Designing a nanobody against a bacterial DUF503 protein

The target is a bacterial protein containing the domain of unknown function DUF503, and the sequence used here may be just one domain of it. The binding site lies almost entirely on beta strands, whose side chains offer a mixture of hydrophobic, polar and acidic groups.

Target sequence: MGMVIGFGTISLRLPENNTLKGKRKIIKSILGKMKNTFNVSAAEVDYNDVHRKAEIGFSMVGNETGHINSKMDKLINMVDDSGIAELIDTQIEIMHC

The binder is a nanobody, a single antibody domain with three binding loops, CDR1, CDR2 and CDR3.

Starting sequence: QVQLVESGGGLVQAGGSLRLSCAASGFTFIIRLMGWYRQAPGKEREFVAAIITIDDSTYYADSVKGRFTISRDNAKNTVYLQMNSLKPEDTAVYYCAVVALDRTLGSEFQWYWGQGTQVTVSS

Structure prediction before any mutation:
Amino acid sequence: MGMVIGFGTISLRLPENNTLKGKRKIIKSILGKMKNTFNVSAAEVDYNDVHRKAEIGFSMVGNETGHINSKMDKLINMVDDSGIAELIDTQIEIMHC
Amino acid sequence: QVQLVESGGGLVQAGGSLRLSCAASGFTFIIRLMGWYRQAPGKEREFVAAIITIDDSTYYADSVKGRFTISRDNAKNTVYLQMNSLKPEDTAVYYCAVVALDRTLGSEFQWYWGQGTQVTVSS
Repeated sequence: MGMVIGFGTISLRLPENNTLKGKRKIIKSILGKMKNTFNVSAAEVDYNDVHRKAEIGFSMVGNETGHINSKMDKLINMVDDSGIAELIDTQIEIMHC
Repeated sequence: QVQLVESGGGLVQAGGSLRLSCAASGFTFIIRLMGWYRQAPGKEREFVAAIITIDDSTYYADSVKGRFTISRDNAKNTVYLQMNSLKPEDTAVYYCAVVALDRTLGSEFQWYWGQGTQVTVSS
């Protein structure tokens, strides 16, 4: 049975956030939801010291491309629906193993 | 200019070990995945191992699980493949692969490949 790795980057703007402490709280919440809901690896991967921007990386593994695509779409939609972060861009890649 | 340079290949007897290295240079953007593929004569290139830089999660082809270990040195942008208990079936050219997001080329992930290093396992 083959292995499929899906990974990607979600770029966010936090237009109403004024502090790094506030950003870290928001991002920690988003990362927690991603990990708990989708069983994915996720972390902030850029703009760590910029309070109005964040870039989140994620990865997941499965055995079928369609399932991985669907799971990534649902994950991105969840982040987009958060209401406290503006989704600016997404990039995804699928690696067949 | 992105460059991937593999090293550490060679001739080894069955049961032996080799350690491959791949040094990545010229990156001005963040690497997301580092890995190894291999291609034996007359066969298609196949996945061997990968490490995801977010949390160093590792993945292995079934044929190498328990024998090969992928690791990296973030400070040197270098990925390693420790190959133990080598078999004649492991004979192949081993290619380093890197996936990175280069924002100057738009927003798509880009794949970079090394030139390959030969591993030959004799019985």

Residues are numbered sequentially along each chain, not by an antibody convention. All structures and binding effects described here come from computation, not experiment. Each step makes one or two mutations in the template, the best design so far, and is judged against it.

1. The first step combines I30->R in CDR1 with S107->G in CDR3. In the template, I30 rests against the target's D46, while S107 touches the target's Q91 and hydrogen-bonds to it through the backbone. Would these mutations likely compromise the binder's hold? Unlikely; the predicted hold stays about the same, and the template is unchanged. R30 forms a salt bridge with D46 and a hydrogen bond to the target's backbone at V45, and G107 keeps the backbone bond, which needs no side chain. Losses may offset the gains: the binder's R103 gives up its salt bridge to the target's E55, and framework residue F47 leaves the target's M3.

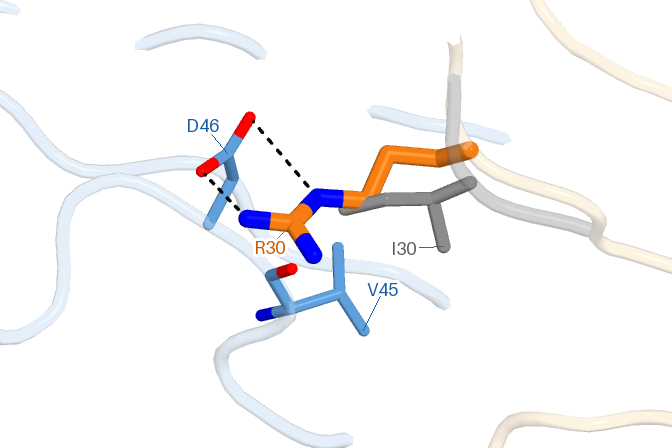
I30->R beside the target's V45 and D46, with the old side chain in gray, the new one in orange and target residues in blue. These views use one predicted model apiece and draw its polar contacts as dashes; the text goes by what most predictions agree on, which may be fewer bonds.

2. Next come V99->I and F109->Y, both in CDR3. V99 touches the target's F7, and F109 lies across the target's F7, G8, Q91, I92 and E93. Should we expect a boost in binding? No, expect essentially no change, so neither is kept. I99 still meets F7, and Y109 retains the ring's contacts while adding a hydrogen bond to the target's T9. Both mutations preserve the character of the side chain, and the new bond may only repay the cost of taking a hydroxyl out of water.

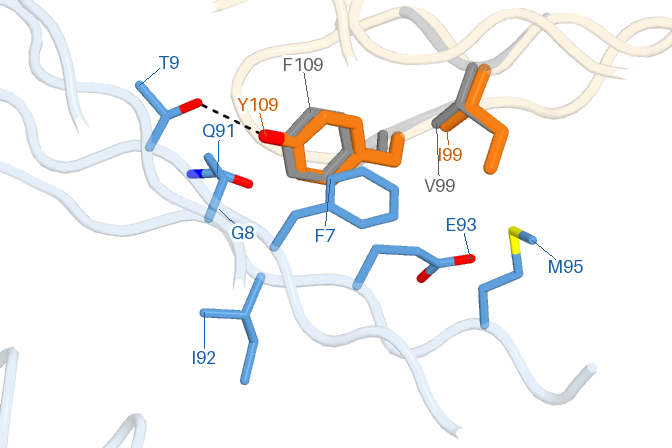
F109->Y and V99->I with the target's F7, G8, T9, Q91, I92, E93 and M95.

3. This step pairs D55->S in CDR2 with R103->D in CDR3. The binder's D55 hydrogen-bonds to the target's S41, and R103 forms a salt bridge with the target's E55. Is this variant predicted to be the better binder? No, it is predicted to be worse, and the template stays. S55 still bonds to S41, but D103 finds no lasting partner. An acid near the target's acidic D46 and E55 may be repelled, though serine could also be a poorer partner for S41.

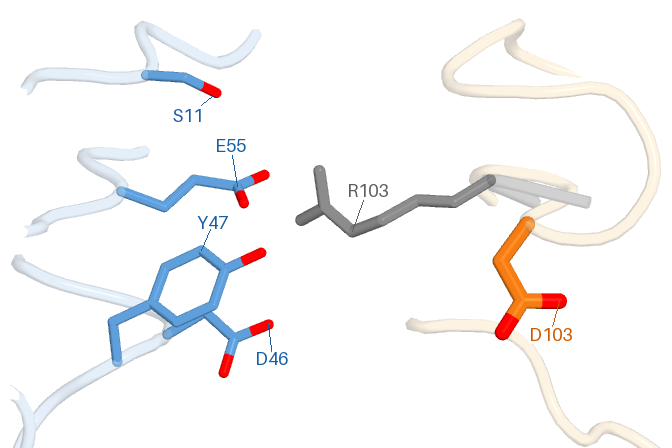
R103->D near the target's S11, D46, Y47 and E55.

4. Now CDR3 receives V99->T and E108->Q. V99 sits against the target's F7, whereas E108 only grazes the target's Q91. How does the pair change affinity? It probably lowers it, so both are dropped. T99 still touches F7, Q108 remains marginal, and the binder's L101 settles against Q91. The contacts show no clear cause, but a polar hydroxyl may suit the aromatic F7 less well than the hydrocarbon of valine or isoleucine does.

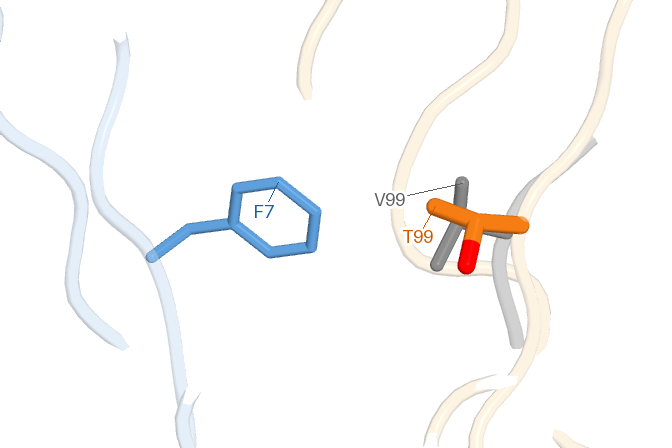
V99->T next to the target's F7.

5. Here I52->V in CDR2 accompanies F109->D. I52 touches the target's S59, and F109 covers the patch between the target's F7 and the strand from Q91 to E93. Do these mutations render the binder less effective? Yes, far less effective by prediction, and they are discarded. The model cannot place the binder reliably, so there are no new contacts to read. Replacing a broad ring with a small acid beside E93 is the likelier cause, although I52->V is not tested alone.

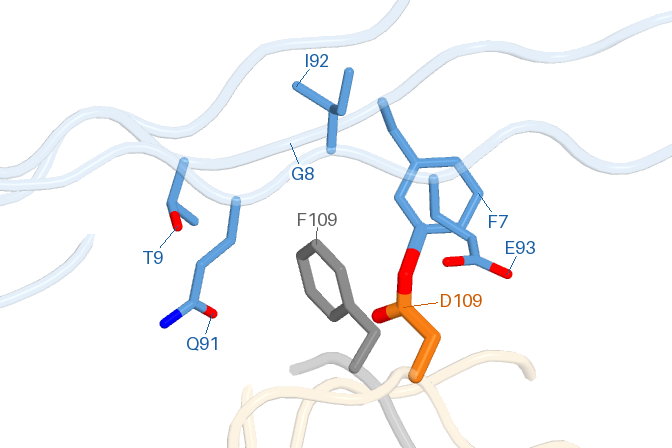
F109->D with the target's F7, G8, T9, Q91, I92 and E93.

6. This step makes L33->G in CDR1 and F109->V. L33 contacts the target's F7 and M95, and F109 also leans on F7. Is the variant worse at binding than the template? Yes, it is predicted to be far worse, and is set aside. Again no dependable binding arrangement emerges. Glycine has no side chain and valine covers much less than a ring, so together they probably strip too much packing from around F7.

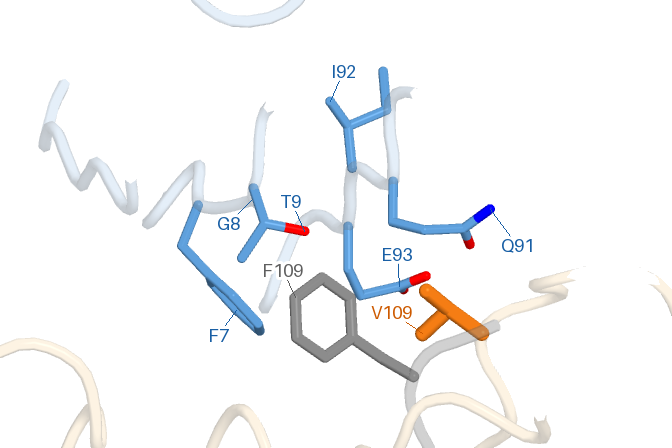
F109->V with the target's F7, G8, T9, Q91, I92 and E93.

7. The next mutations are L101->R and T104->G in CDR3. L101 only brushes the target's T9, E55 and Q91, and T104 has no steady partner. Would they likely compromise the hold? Unlikely; the hold is predicted to tighten, and this variant becomes the template. R101 forms salt bridges with the target's E55 and D89 and lies against Q91, while R103 releases E55. The binder's L105 now meets the target's I88, and the backbone of its G106 bonds to D89 and Q91. A long, positive side chain plausibly suits the space between two acids. G104 makes no stable contact but may help the loop settle, so the credit cannot be divided.

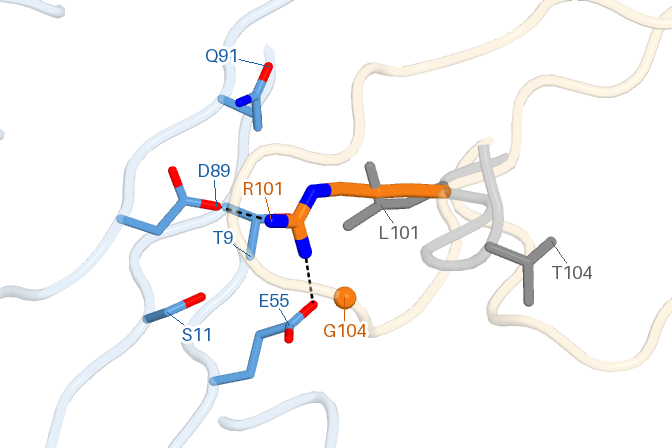
L101->R and T104->G with the target's T9, S11, E55, D89 and Q91.

8. This step combines R32->V in CDR1 with F109->K. In the template, R32 hydrogen-bonds to the target's T9, and F109 occupies the patch beside the target's F7. Should we expect a boost in binding? No, expect a steep decline; the template stays. The computed placement is too uncertain to give contacts. All three variants without a ring at 109 have fared very badly, while the tyrosine variant holds level. That suggests an aromatic side chain matters, though each also carries a second mutation.

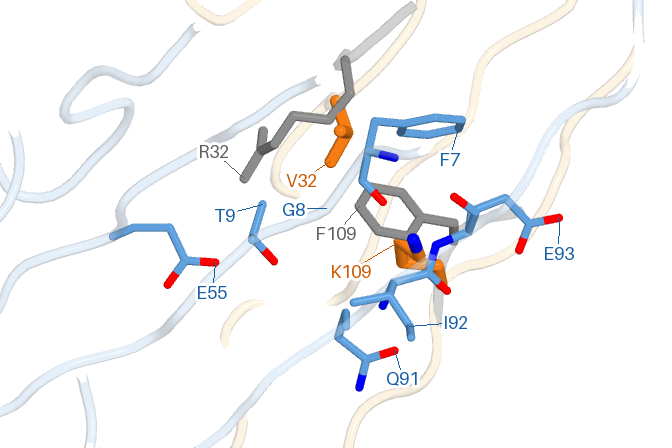
F109->K and R32->V with the target's F7, G8, T9, E55, Q91, I92 and E93.

9. Now I30->V is made alone, shortening a side chain that touches the target's D46. Is this variant predicted to be the better binder? No, it is predicted to be comparable, and I30 remains. V30 touches both V45 and D46 of the target. The missing methyl group apparently contributes little here.

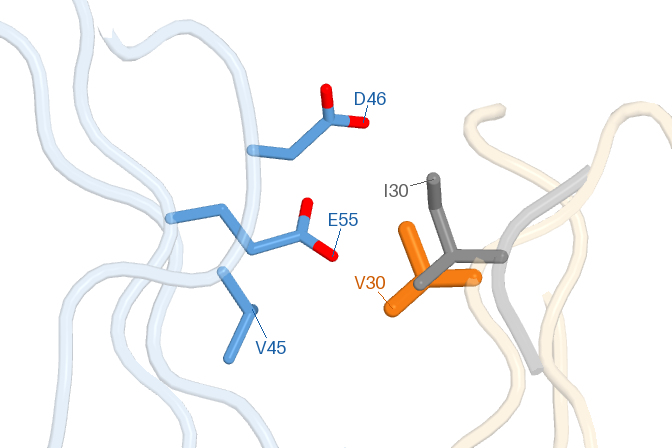
I30->V near the target's V45, D46 and E55.

10. Two tyrosines enter through D55->Y and G106->Y. The binder's D55 bonds to the target's S41, and the backbone of G106 bonds to the target's D89 and Q91. How does this change affinity? The prediction is a large drop, so neither is kept. Y55 rests on S41 and hydrogen-bonds to the target's K35 and the backbone of its A42. Y106 lies against D89 and keeps that backbone bond. However, the bonds from 55 to S41 and from 106 to Q91 vanish, as does the one from the binder's R32 to the target's T9. The bulky rings may disturb a close fit despite adding contacts.

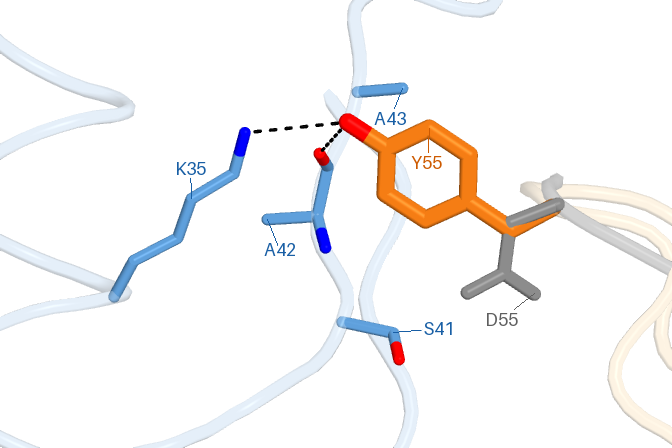
D55->Y with the target's K35, S41, A42 and A43.

11. This step makes only D55->L, again replacing the binder's hydrogen-bond partner for the target's S41. Does it render the binder less effective? Yes, it is predicted to be less effective, and D55 stays. L55 touches S41 but cannot bond to its hydroxyl. The binder's R32 and I52 gain contact with the target's F7, but several links disappear, including the salt bridge from R101 to the target's D89. Since the serine variant keeps the S41 bond and also declines, the aspartate's charge or shape may matter too.

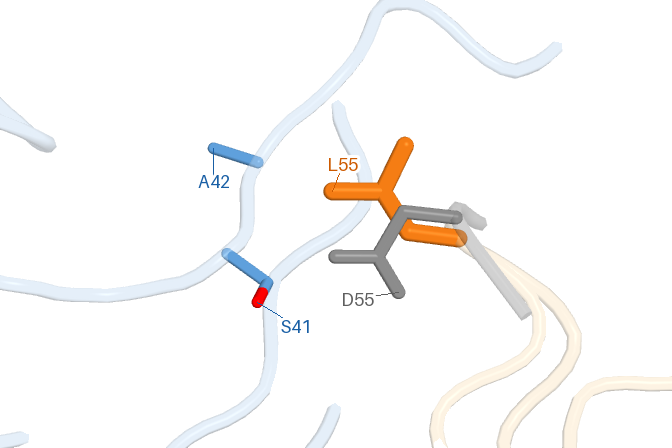
D55->L beside the target's S41 and A42.

12. Next is R32->F, at a position where arginine hydrogen-bonds to the target's T9. Is this variant worse at binding than the template? No, it is predicted to be better, and becomes the new template. F32 gives up the hydrogen bond and lies against both F7 and T9 of the target. Covering this fairly nonpolar surface with a ring seems to be worth more than the polar link.

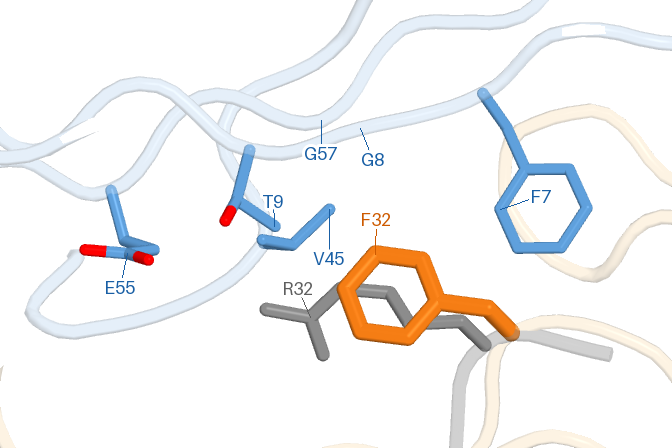
R32->F with the target's F7, G8, T9, V45, E55 and G57.

13. Y59->F removes a hydroxyl from a CDR2 residue that rests on the target's M3, I5 and V61. Would it likely compromise the hold? Unlikely; the predicted hold is much the same, and Y59 is retained. F59 keeps the same hydrophobic partners, which suggests that the ring does the work.

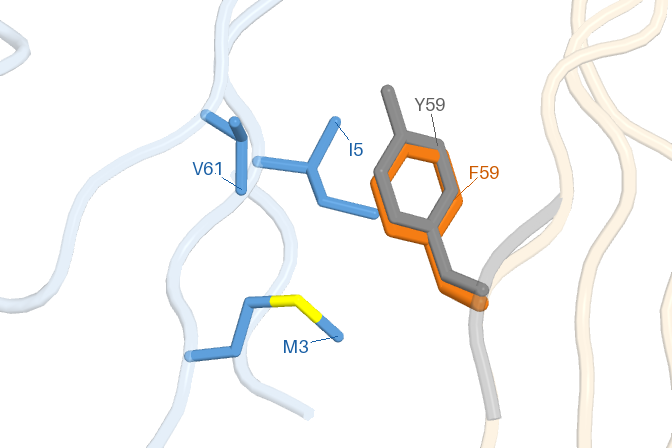
Y59->F against the target's M3, I5 and V61.

14. This step joins F32->Y with I54->A in CDR2. F32 touches the target's F7 and T9, while I54 sits on the target's S41, A42, G57 and F58. Should we expect a boost in binding? No, expect a decline, so the template stands. Y32 keeps T9 and bonds to the target's E55 but loses F7, and A54 hardly reaches the surface. New contacts elsewhere in CDR2 evidently do not compensate. Lost hydrophobic packing is a reasonable explanation, at either position or both.

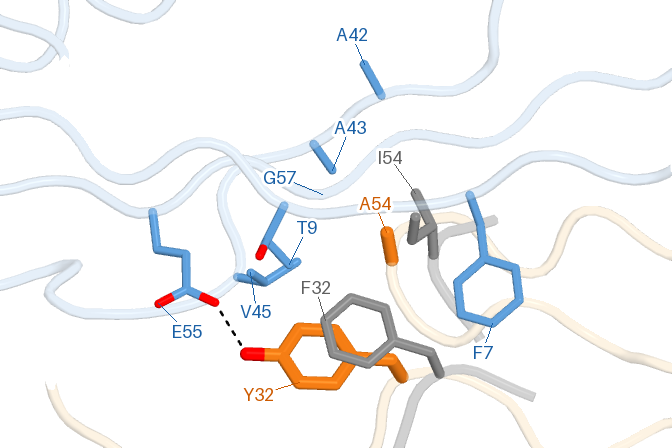
I54->A and F32->Y with the target's F7, T9, A42, A43, V45, E55 and G57.

15. L33->V shortens the CDR1 side chain that contacts the target's F7 and M95. Is this variant predicted to be the better binder? Yes, it is predicted to be better, and takes over as the template. V33 keeps both partners, and the binder's I52 now reaches the target's I5, although S107 loses its backbone bond to the target's Q91. Valine may allow a snugger fit while still supplying the packing that glycine cannot.

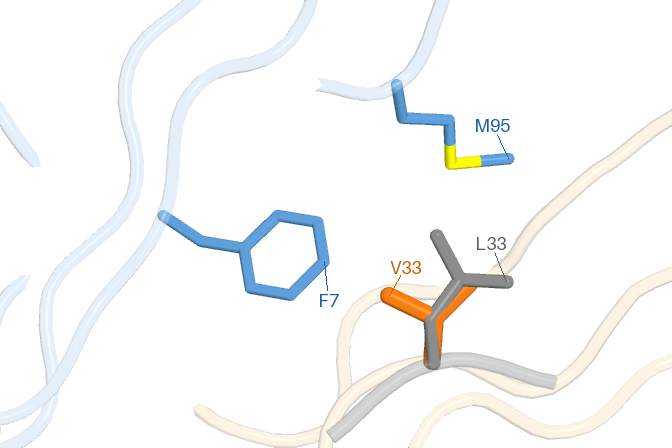
L33->V with the target's F7 and M95.

16. I30->R is now tried alone, in a template where I30 touches the target's V45 and D46. How does it change affinity? It probably leaves it about the same, and is not adopted. R30 touches V45 but forms no salt bridge with D46 this time. With or without that bridge, arginine here shows no predicted advantage.

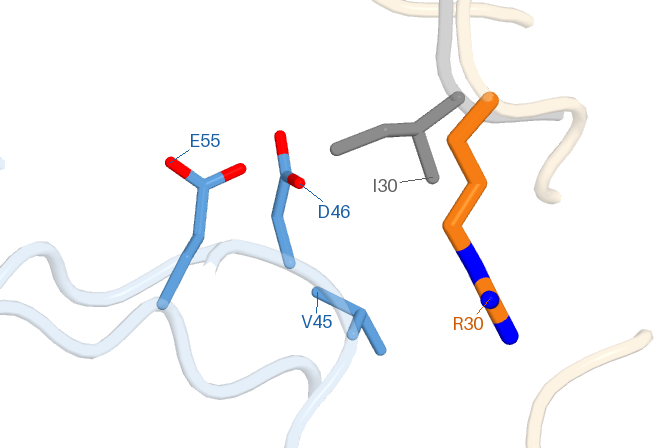
I30->R near the target's V45, D46 and E55.

17. This step pairs I30->Y with D102->P in CDR3. I30 lies against the target's V45 and D46, and D102 has no steady partner. Do they render the binder less effective? No, it is predicted to be more effective, and both are kept. Y30 rests on V45, and P102 makes no lasting contact. The binder's F32 now also touches the target's G57, and R101 lies against the target's T9. Proline may stiffen the loop, and it removes a negative charge near an acidic surface, but its contribution cannot be separated from the tyrosine's.

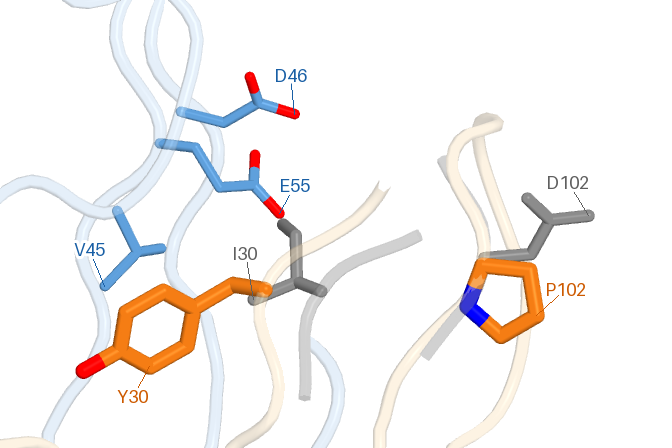
I30->Y and D102->P with the target's V45, D46 and E55.

The best design is the one from step 17, carrying I30->Y, R32->F, L33->V, L101->R, D102->P and T104->G. It is predicted to bind far better than the starting nanobody, and its interface is modelled with confidence.

Final sequence: QVQLVESGGGLVQAGGSLRLSCAASGFTFYIFVMGWYRQAPGKEREFVAAIITIDDSTYYADSVKGRFTISRDNAKNTVYLQMNSLKPEDTAVYYCAVVARPRGLGSEFQWYWGQGTQVTVSS

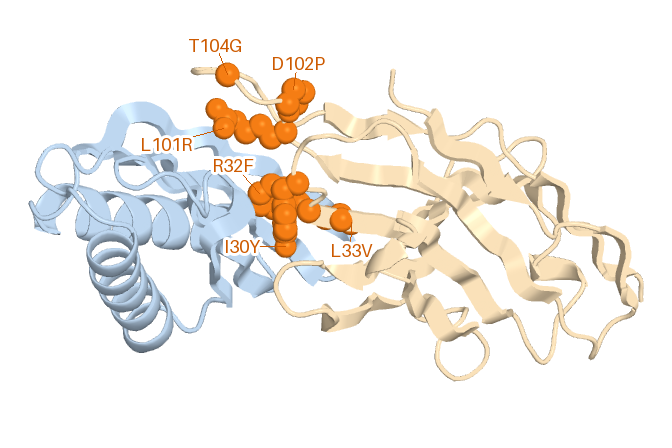
The whole final complex, with the target in pale blue, the binder in pale orange and side chains that differ from the start as orange spheres.

What does this target want from a binder? Above all, the predictions favor hydrophobic cover around the target's F7, supplied by an aromatic ring at binder position 109, phenylalanine at 32, and compact valines at 33 and 99. The binder's W111 and F47 extend that cover to the target's M95. In CDR2, the predictions favor a ring at 59 over the target's M3, I5 and V61, keeping isoleucine at 54, and aspartate at 55 facing the target's S41.

On the acidic side of the site, they favor arginine at binder position 101 between the target's E55 and D89. The best design's R103 also pairs with the target's D46, and its G106 makes backbone bonds to D89 and Q91. G104, P102 and Y30 belong to favorable pairs, though their individual worth is unknown, and position 30 tolerates several side chains.

The predictions argue against losing the ring at 109 or placing leucine at 55. With less certainty, because these mutations come in pairs, they also disfavor stripping back 33 or 54, a polar residue at 99, an acid at 103, and bulky rings at 55 or 106. Extra hydrogen bonds and salt bridges alone do not reliably improve predicted binding, so keep the packing around the target's F7 intact when adding them.